The target is protein yippee-like 5 from Macaca fascicularis: MGRIFLDHIGGTRLFSCANCDAILTNRSELISTRFTGATGRAFLFNKVVNLQYSEVQDRVMLTGRHMVRDVSCKNCNSKLGWIYEFATEDSQRYKEGRVILERALVRESEGFEEHVPSDNS

The starting antibody Fv, with its heavy (HC) and light (LC) chains each numbered sequentially, is: VH: EVQLVQSGAEVKKPGASVKVSCKASGYTFTLHYMHWVRQAPGQGLEWIGGINPKYDYKFYRRKFQGRVTMTADTSTSTVYMELSSLRSEDTAVYYCARGSGGSTFELDYWGQGTLVTVSS VL: DVQVTQSPSSLSASVGDRVTITCRSSQSNDFPGDEDDLSWYLHKPGKAPQLLIYEASKRASGVPDRFSGSGSGTDFTLTISSLQPEDFATYYCQQEFSNEWTFGQGTKVEIK

Modelled complex:
């Protein structure tokens, strides 16, 4: 039995694993909400932490053929989405290296905002 | 040409169940969600639920949770909606509708509709 | 739960009139993209609904230029620039929130 060390990502408006609350990413990393996954709407993020990755898979999508890896929570192994490794169409290559998290599989919360009251007058 | 062809009209008694089918053609069945929407007499459109045929993932409007079951048969490109414990207010025309898929959420093609009448 | 409210619930108009229908969500979207992911449909008795507008302003294939959509956030508008005889129908807006596809109550456009 050992400890699971989780990476940190700062910011406000956090996204966490819906099953175990491990922090995955934040709102500033969100690129697009215009995706669909197995469970409905999905979000494309620039950077996500605390993931583990499957082997590369060939996946046919409406936008063409892609090579992806499924991603799951490093802490609880729950499925979360996928990472784009390669896109065959040039118009789709902006996705490469970026992570899809399915909306139904994550939970959004507000992070702690730094609040500094004005007292200098 | 995308086509969604639904099963014929049904007449049922209160408490019974009905199963409506929607056969899809003209597109890759597993790349699009399929939705069910109904319209009761004198009422607007009401979404019931949907299914992702590739993963057999179902999402139902809360009002229908526990009474509706959606299934898909990828070998025949057919989606089914079964509604149980029927009441008179379930009398409606039931439509299947294809989700556009990809990065959009509109319902772009619709079946012809199936009238379900619930009467004693 | 998110509510999507159309206004007016009905209207009477003549061929050639400019018609405007509004759709309002009870909730500002939680994320960019949701705010302009609104669709408009036309529905006539005895026929299946027909998609007119998606992503707030994009016309579906085969939809005439007289139909246009606009808006963002919580407020959206469908405009018919010059009403034609075939446009007398009930119009619905629709958005997706949290795996629920929500329709407005509908706007019936009738002959004056």
């Amino acid at each position: 039995m050992g400890r699971i060390f989780l990476d940190h990502i700062g910011g406000t408006r956090l996204f966490s694993c819906a099953n175990c609350d491990a922090i995955l990413t934040n709102r500033s990393e969100l690129i697009s909400t215009r995706f669909t996954g197995a469970t409905g709407r999905a979000f494309l993020f620039n950077k996500v932490v605390n993931l583990q990755y499957s082997e590369v898979q060939d996946r046919v999508m409406l936008t063409g053929r892609h090579m992806v890896r499924d991603v799951s929570c490093k802490n609880c192994n729950s499925k979360l989405g996928w990472i784009y490794e390669f896109a065959t169409e040039d118009s789709q290559r902006y996705k490469e290296g970026r992570v899809i998290l399915e909306r139904a599989l994550v939970r959004e919360s507000e992070g702690f905002e730094e609040h500094v009251p004005s007292d200098n007058s | 040409e995308v086509q969604l062809v639904q099963s014929g009209a049904e007449v049922k008694k209160p408490g019974a169940s009905v199963k409506v089918s929607c056969k899809a053609s003209g597109y890759t069945f597993t790349l699009h969600y399929m939705h069910w929407v109904r319209q009761a007499p004198g009422q607007g459109l009401e979404w019931i639920g949907g299914i992702n045929p590739k993963y057999d993932y179902k999402f139902y409007r809360r009002k229908f949770q526990g009474r509706v079951t959606m299934t898909a048969d990828t070998s025949t490109s057919t989606v089914y909606m079964e509604l149980s414990s029927l009441r008179s207010e379930d009398t409606a025309v039931y439509y299947c509708a294809r989700g556009s898929g990809g990065s959009t959420f509109e319902l772009d093609y619709w079946g012809q509709g199936t009238l379900v009448t619930v009467s004693s | 739960d998110v509510q999507v409210t159309q206004s007016p619930s009905s209207l009477s108009a003549s061929v050639g009139d400019r018609v405007t229908i509004t759709c309002r969500s009870s909730q500002s979207n939680d994320f960019p993209g949701d705010e302009d992911d609104l669709s408009w449909y036309l529905h006539k008795p005895g026929k299946a609904p027909q998609l007119l507008i998606y992503e707030a302003s994009k016309r579906a294939s085969g939809v005439p230029d007289r139909f246009s959509g606009s808006g963002s956030g919580t407020d959206f508008t469908l405009t018919i620039s010059s009403l034609q005889p075939e446009d007398f129908a009930t119009y619905y807006c629709q958005q997706e929130f949290s795996n629920e596809w929500t329709f407005g109550q509908g706007t019936k456009v009738e002959i004056k």

Every structure and binding outcome described here is a computational prediction rather than a measurement.

The first design carries HC Y33F + HC S103G + LC G33L + LC S98D. HC Tyr33 lies against target Thr36 and Gly40 and hydrogen-bonds to the backbone of Gly37 and Gly40. HC Ser103 rests on target Arg34, while LC Gly33 and Ser98 only graze the target. The combination ranks slightly higher and becomes the working design. HC Phe33 keeps the packing without the hydrogen bonds, and LC Leu33 reaches target Ile31 and Ser32. The added packing may offset the lost bonds, but no single mutation can be credited.

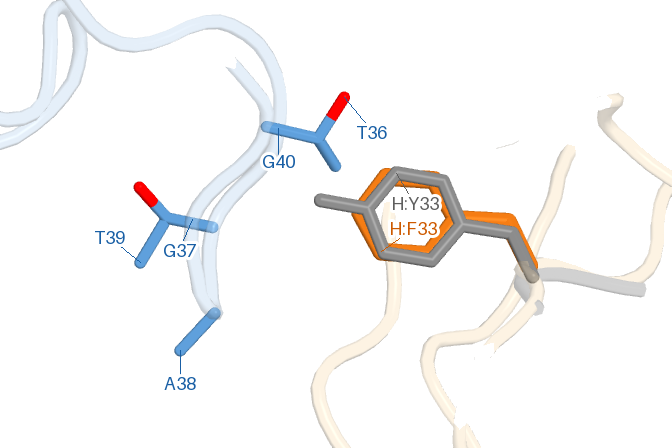
HC Y33F beside target Thr36 to Gly40, with the old side chain gray, the new one orange and target residues blue. These views use one predicted model apiece and draw its polar contacts as dashes; the text follows the consensus of the predictions, so the two can differ.

Next, LC P32L + LC W101Y replaces a proline touching target Arg27 and a tryptophan with no stable target contact. The pair is predicted to improve binding and is carried forward. LC Leu32 meets target Thr33, while LC Tyr101 stays out of contact. HC Phe33 also gains target Thr39, and LC Leu33 gains target Leu30, suggesting that the loops settle into a closer fit.

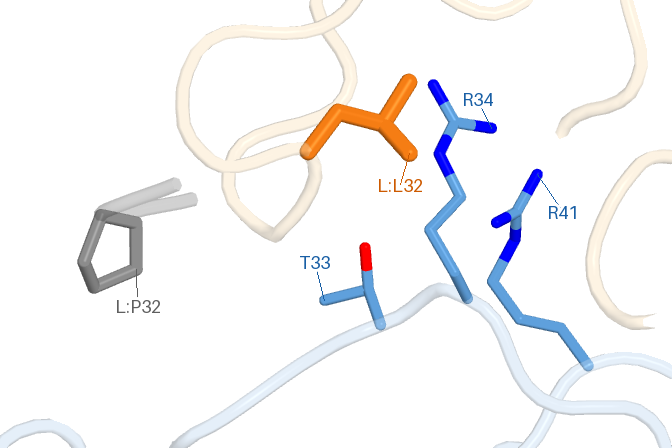
LC P32L near target Thr33, Arg34 and Arg41, with the old binder laid onto the new pose.

HC N52M + HC G103E changes two hydrogen-bonding residues: HC Asn52 bonds to the backbone of target Ala38, and the backbone of HC Gly103 bonds to target Thr36. By the model, this design is far less likely to bind, and it is dropped. Its placement on the target is too uncertain for contacts to explain why.

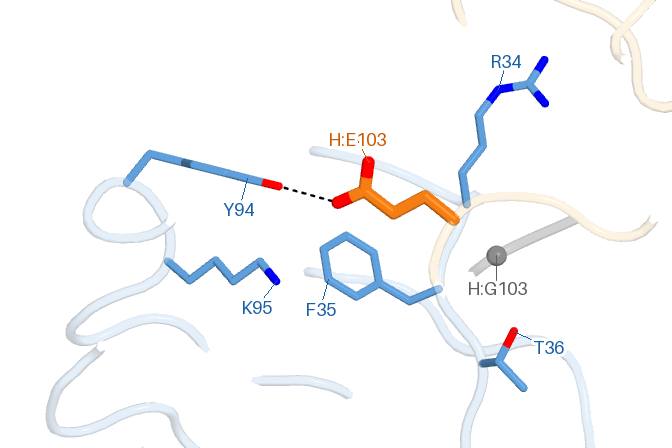
HC G103E with target Arg34, Phe35, Thr36, Tyr94 and Lys95.

In HC G103L + HC T104G + HC F105V + LC E35L, the same glycine changes along with HC Thr104, which skims the target. HC Phe105 sits against target Gly40 and Arg41, and LC Glu35 forms a salt bridge with target Arg34. The set is predicted to be severely damaging and is discarded. The new HC residues make only glancing contact, and LC Leu35 trades the salt bridge for packing on target Thr33. Losing both an aromatic ring and a charge beside the arginines is a plausible cause.

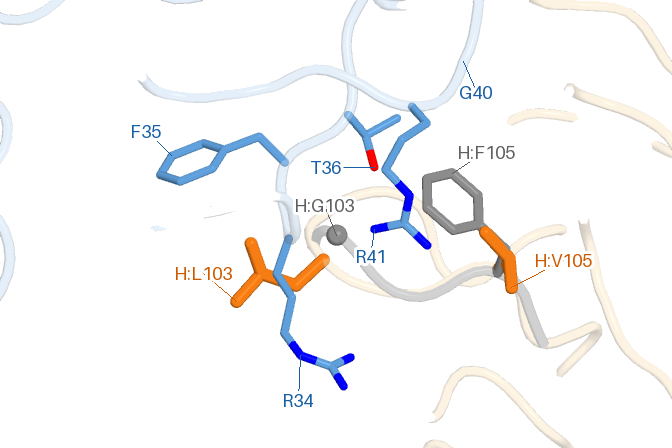
HC G103L and HC F105V among target Arg34, Thr36, Gly40 and Arg41.

HC E106A removes a carboxylate that has no persistent partner on the target. The rank barely moves, so the working design stands. Alanine makes no steady contact either, which suggests that this charge matters little to the interface.

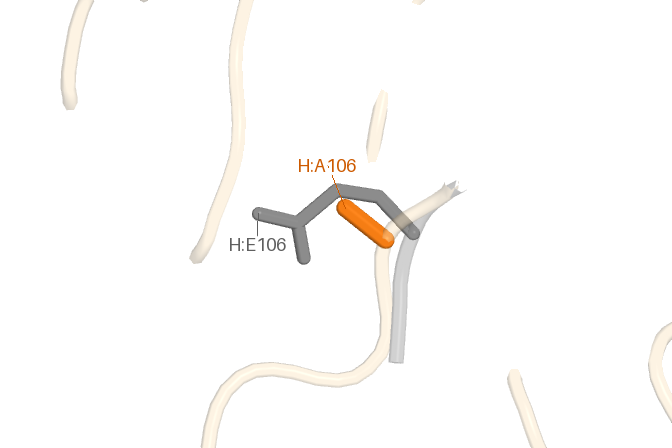
HC E106A, with no target residue close enough to draw.

HC G103Y + HC T104E + HC F105V + LC L33A alters the HC stretch facing target Thr36, Gly40 and Arg41, plus the leucine lying on target Leu30 and Ile31. This design ranks far lower and is set aside. HC Tyr103 packs against target Arg34, and HC Glu104 gains hydrogen bonds and a salt bridge to target Arg41. However, HC Val105 hardly reaches that arginine, and LC Ala33 loses contact. New polar bonds apparently need not compensate for lost packing.

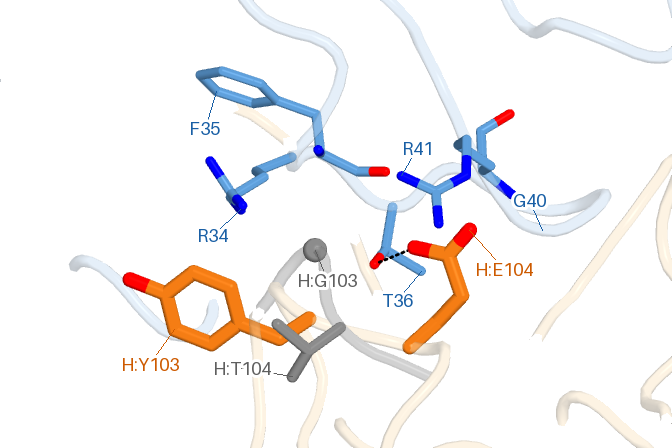
HC T104E and HC G103Y with target Arg34, Thr36, Gly40 and Arg41.

HC G103L + HC F105P + LC L33S + LC D36N revisits the residues touching target Thr36, Gly40, Arg41, Leu30 and Ile31, and adds an aspartate that brushes target Arg34. The mutations are predicted to impair binding greatly, and none is kept. HC Leu103 lies on target Arg34, but HC Pro105 scarcely meets target Arg41, and LC Ser33 makes no stable contact. All three designs lacking HC Phe105 fall sharply, which points to its ring, although it never changes alone.

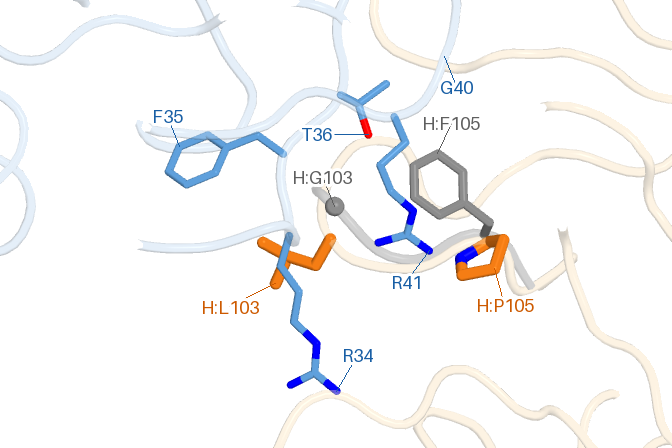
HC G103L and HC F105P beside target Arg34, Thr36, Gly40 and Arg41.

HC G99L adds a side chain where glycine makes no regular target contact. It is predicted to be slightly advantageous and joins the working design. The leucine also stays off the target, while LC Leu33 gains target Thr33 and HC Phe105 loses target Gly40. Any benefit is probably indirect, perhaps through loop shape.

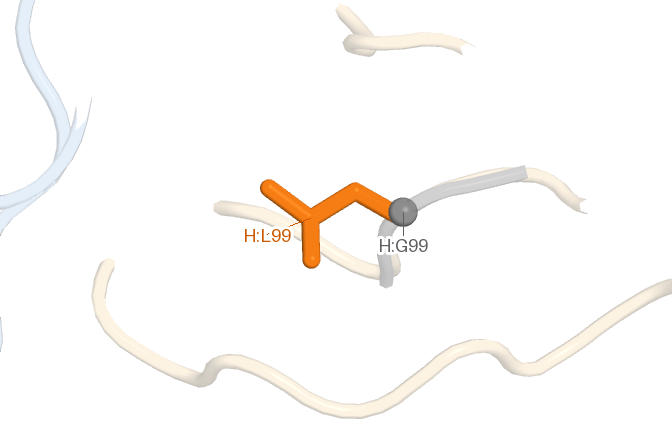
HC G99L, with no target residue within drawing range.

HC Y55W + HC G103Q replaces a tyrosine resting on target Ala38 and the glycine bonded to target Thr36. The pair is predicted to be tolerated, without gain, and is not adopted. HC Trp55 keeps the alanine contact, and HC Gln103 lies along target Arg34 and hydrogen-bonds to target Tyr94. With HC Phe105 present, a larger residue can evidently fit at HC 103, so bulk there is unlikely to explain the earlier drops by itself.

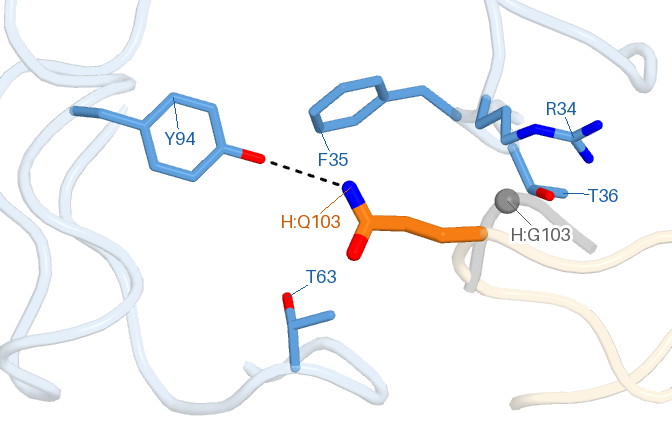
HC G103Q with target Arg34, Phe35, Thr36, Thr63 and Tyr94.

LC L33S, now alone, removes the leucine contacting target Leu30, Ser32 and Thr33. The design ranks about level, and leucine stays. Serine gives up those contacts, but LC Asp30 forms a salt bridge with target Arg27, which may compensate. This makes LC 33 a weaker suspect than HC 105 in the designs that change both.

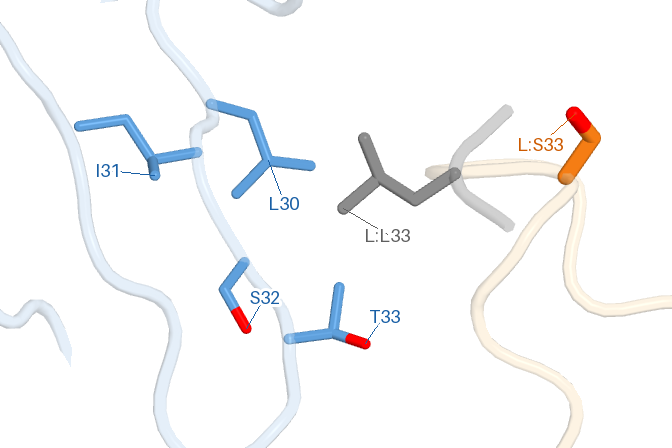
LC L33S beside target Leu30, Ile31, Ser32 and Thr33.

LC E35H changes a glutamate that now hydrogen-bonds to target Thr33 and leans on target Arg34. Predicted binding is essentially unchanged, and the working design remains. Histidine holds neither contact, though new packing of LC Leu32 on target Thr33 and Phe43 may balance the loss.

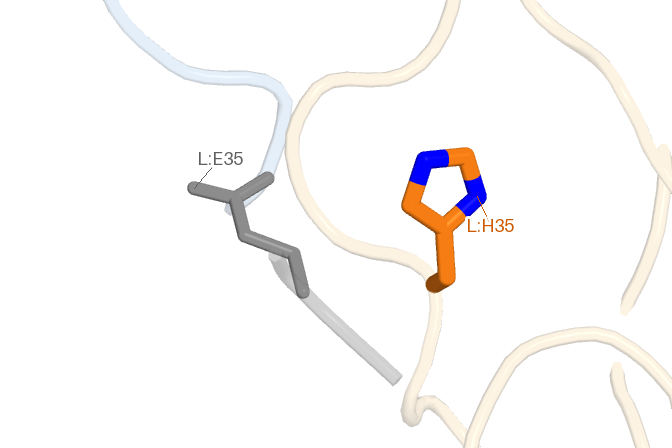
LC E35H, with the old binder laid onto the new pose and no target residue near enough to draw.

In HC F33N + LC L32E, the phenylalanine covers target Thr36, Thr39 and Gly40, while the leucine only grazes target Arg13 and Arg27. The pair is predicted to diminish binding and is rejected. Both new residues make marginal contact, and HC Asn52 loses its hydrogen bond to target Ala38. Removing the ring is the likelier cause, since tyrosine and phenylalanine both pack here, but neither mutation is isolated.

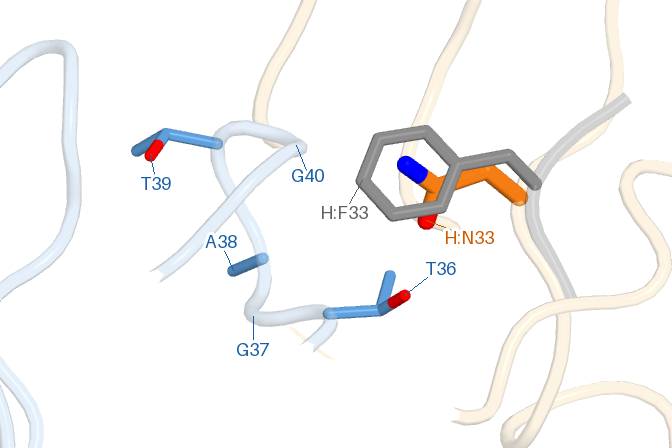
HC F33N facing target Thr36 to Gly40.

LC E35D shortens the glutamate touching target Thr33 and Arg34 while keeping its charge. By the model, the design is about as likely to bind, so glutamate is retained. Aspartate, like histidine, has no steady contact, implying that this side chain's interactions are dispensable.

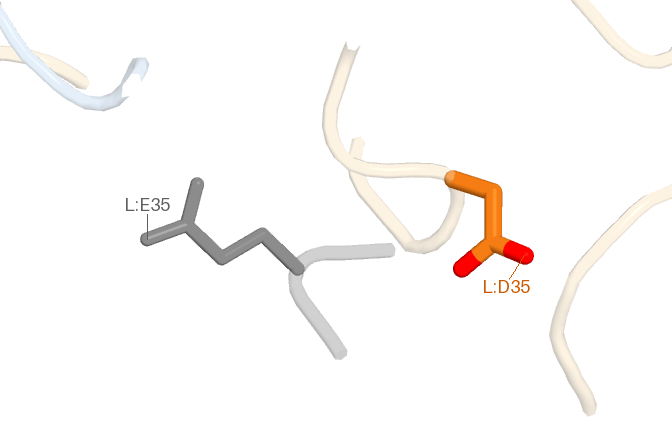
LC E35D, with the old binder overlaid on the new pose and no target residue in drawing range.

LC F31M + LC D98W replaces a ring lying on target Phe15 and Arg27 and an aspartate that now forms a salt bridge with target Arg103. The design ranks much the same and is not carried forward. LC Met31 packs along target Glu108 to Glu110, with its backbone bonded to target Arg27, and LC Trp98 rests on target Arg103. One set of contacts seems to substitute for another.

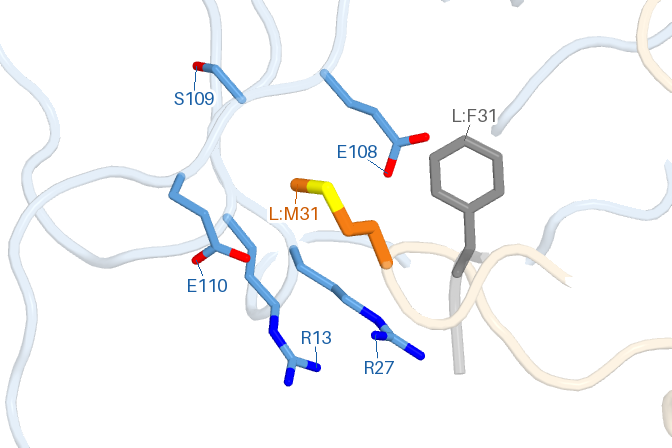
LC F31M near target Arg13, Arg27 and Glu108 to Glu110, with the old binder laid onto the new pose.

The best design ranks far higher than the start and has a confidently predicted interface. It carries HC Y33F + HC G99L + HC S103G + LC P32L + LC G33L + LC S98D + LC W101Y: VH: EVQLVQSGAEVKKPGASVKVSCKASGYTFTLHFMHWVRQAPGQGLEWIGGINPKYDYKFYRRKFQGRVTMTADTSTSTVYMELSSLRSEDTAVYYCARLSGGGTFELDYWGQGTLVTVSS VL: DVQVTQSPSSLSASVGDRVTITCRSSQSNDFLLDEDDLSWYLHKPGKAPQLLIYEASKRASGVPDRFSGSGSGTDFTLTISSLQPEDFATYYCQQEFDNEYTFGQGTKVEIK

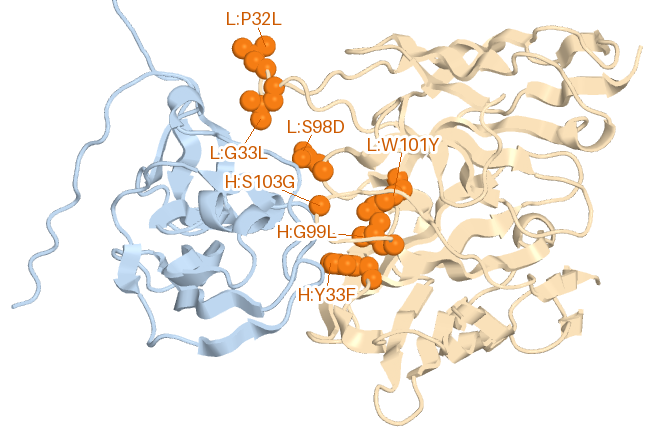
The whole final complex, with the target pale blue, the binder pale orange and side chains that differ from the start as orange spheres.

The predictions favor a binder that grips the target loop from Leu30 to Arg41 with aromatic rings and acidic side chains. HC Phe33 and Tyr57, with tyrosine or tryptophan at HC 55, cover the small residues from target Thr36 to Gly40, where HC Asn52 and LC Asn99 bond to the backbone. HC Phe105 lies on target Arg41, while LC Asp37, Glu55 and Glu96 pair with target Arg34 and Arg41, although these acids are never varied.

The model is more permissive at LC 31, 33, 35 and 98 and at HC 106, and it accepts glycine or glutamine at HC 103. Leucine is slightly preferred to glycine at HC 99, and LC Leu32 and Tyr101 are favored as a pair. The predictions argue against HC N52M + HC G103E and against combinations that put small, nonaromatic residues at HC 33 or HC 105, even when new polar contacts form nearby.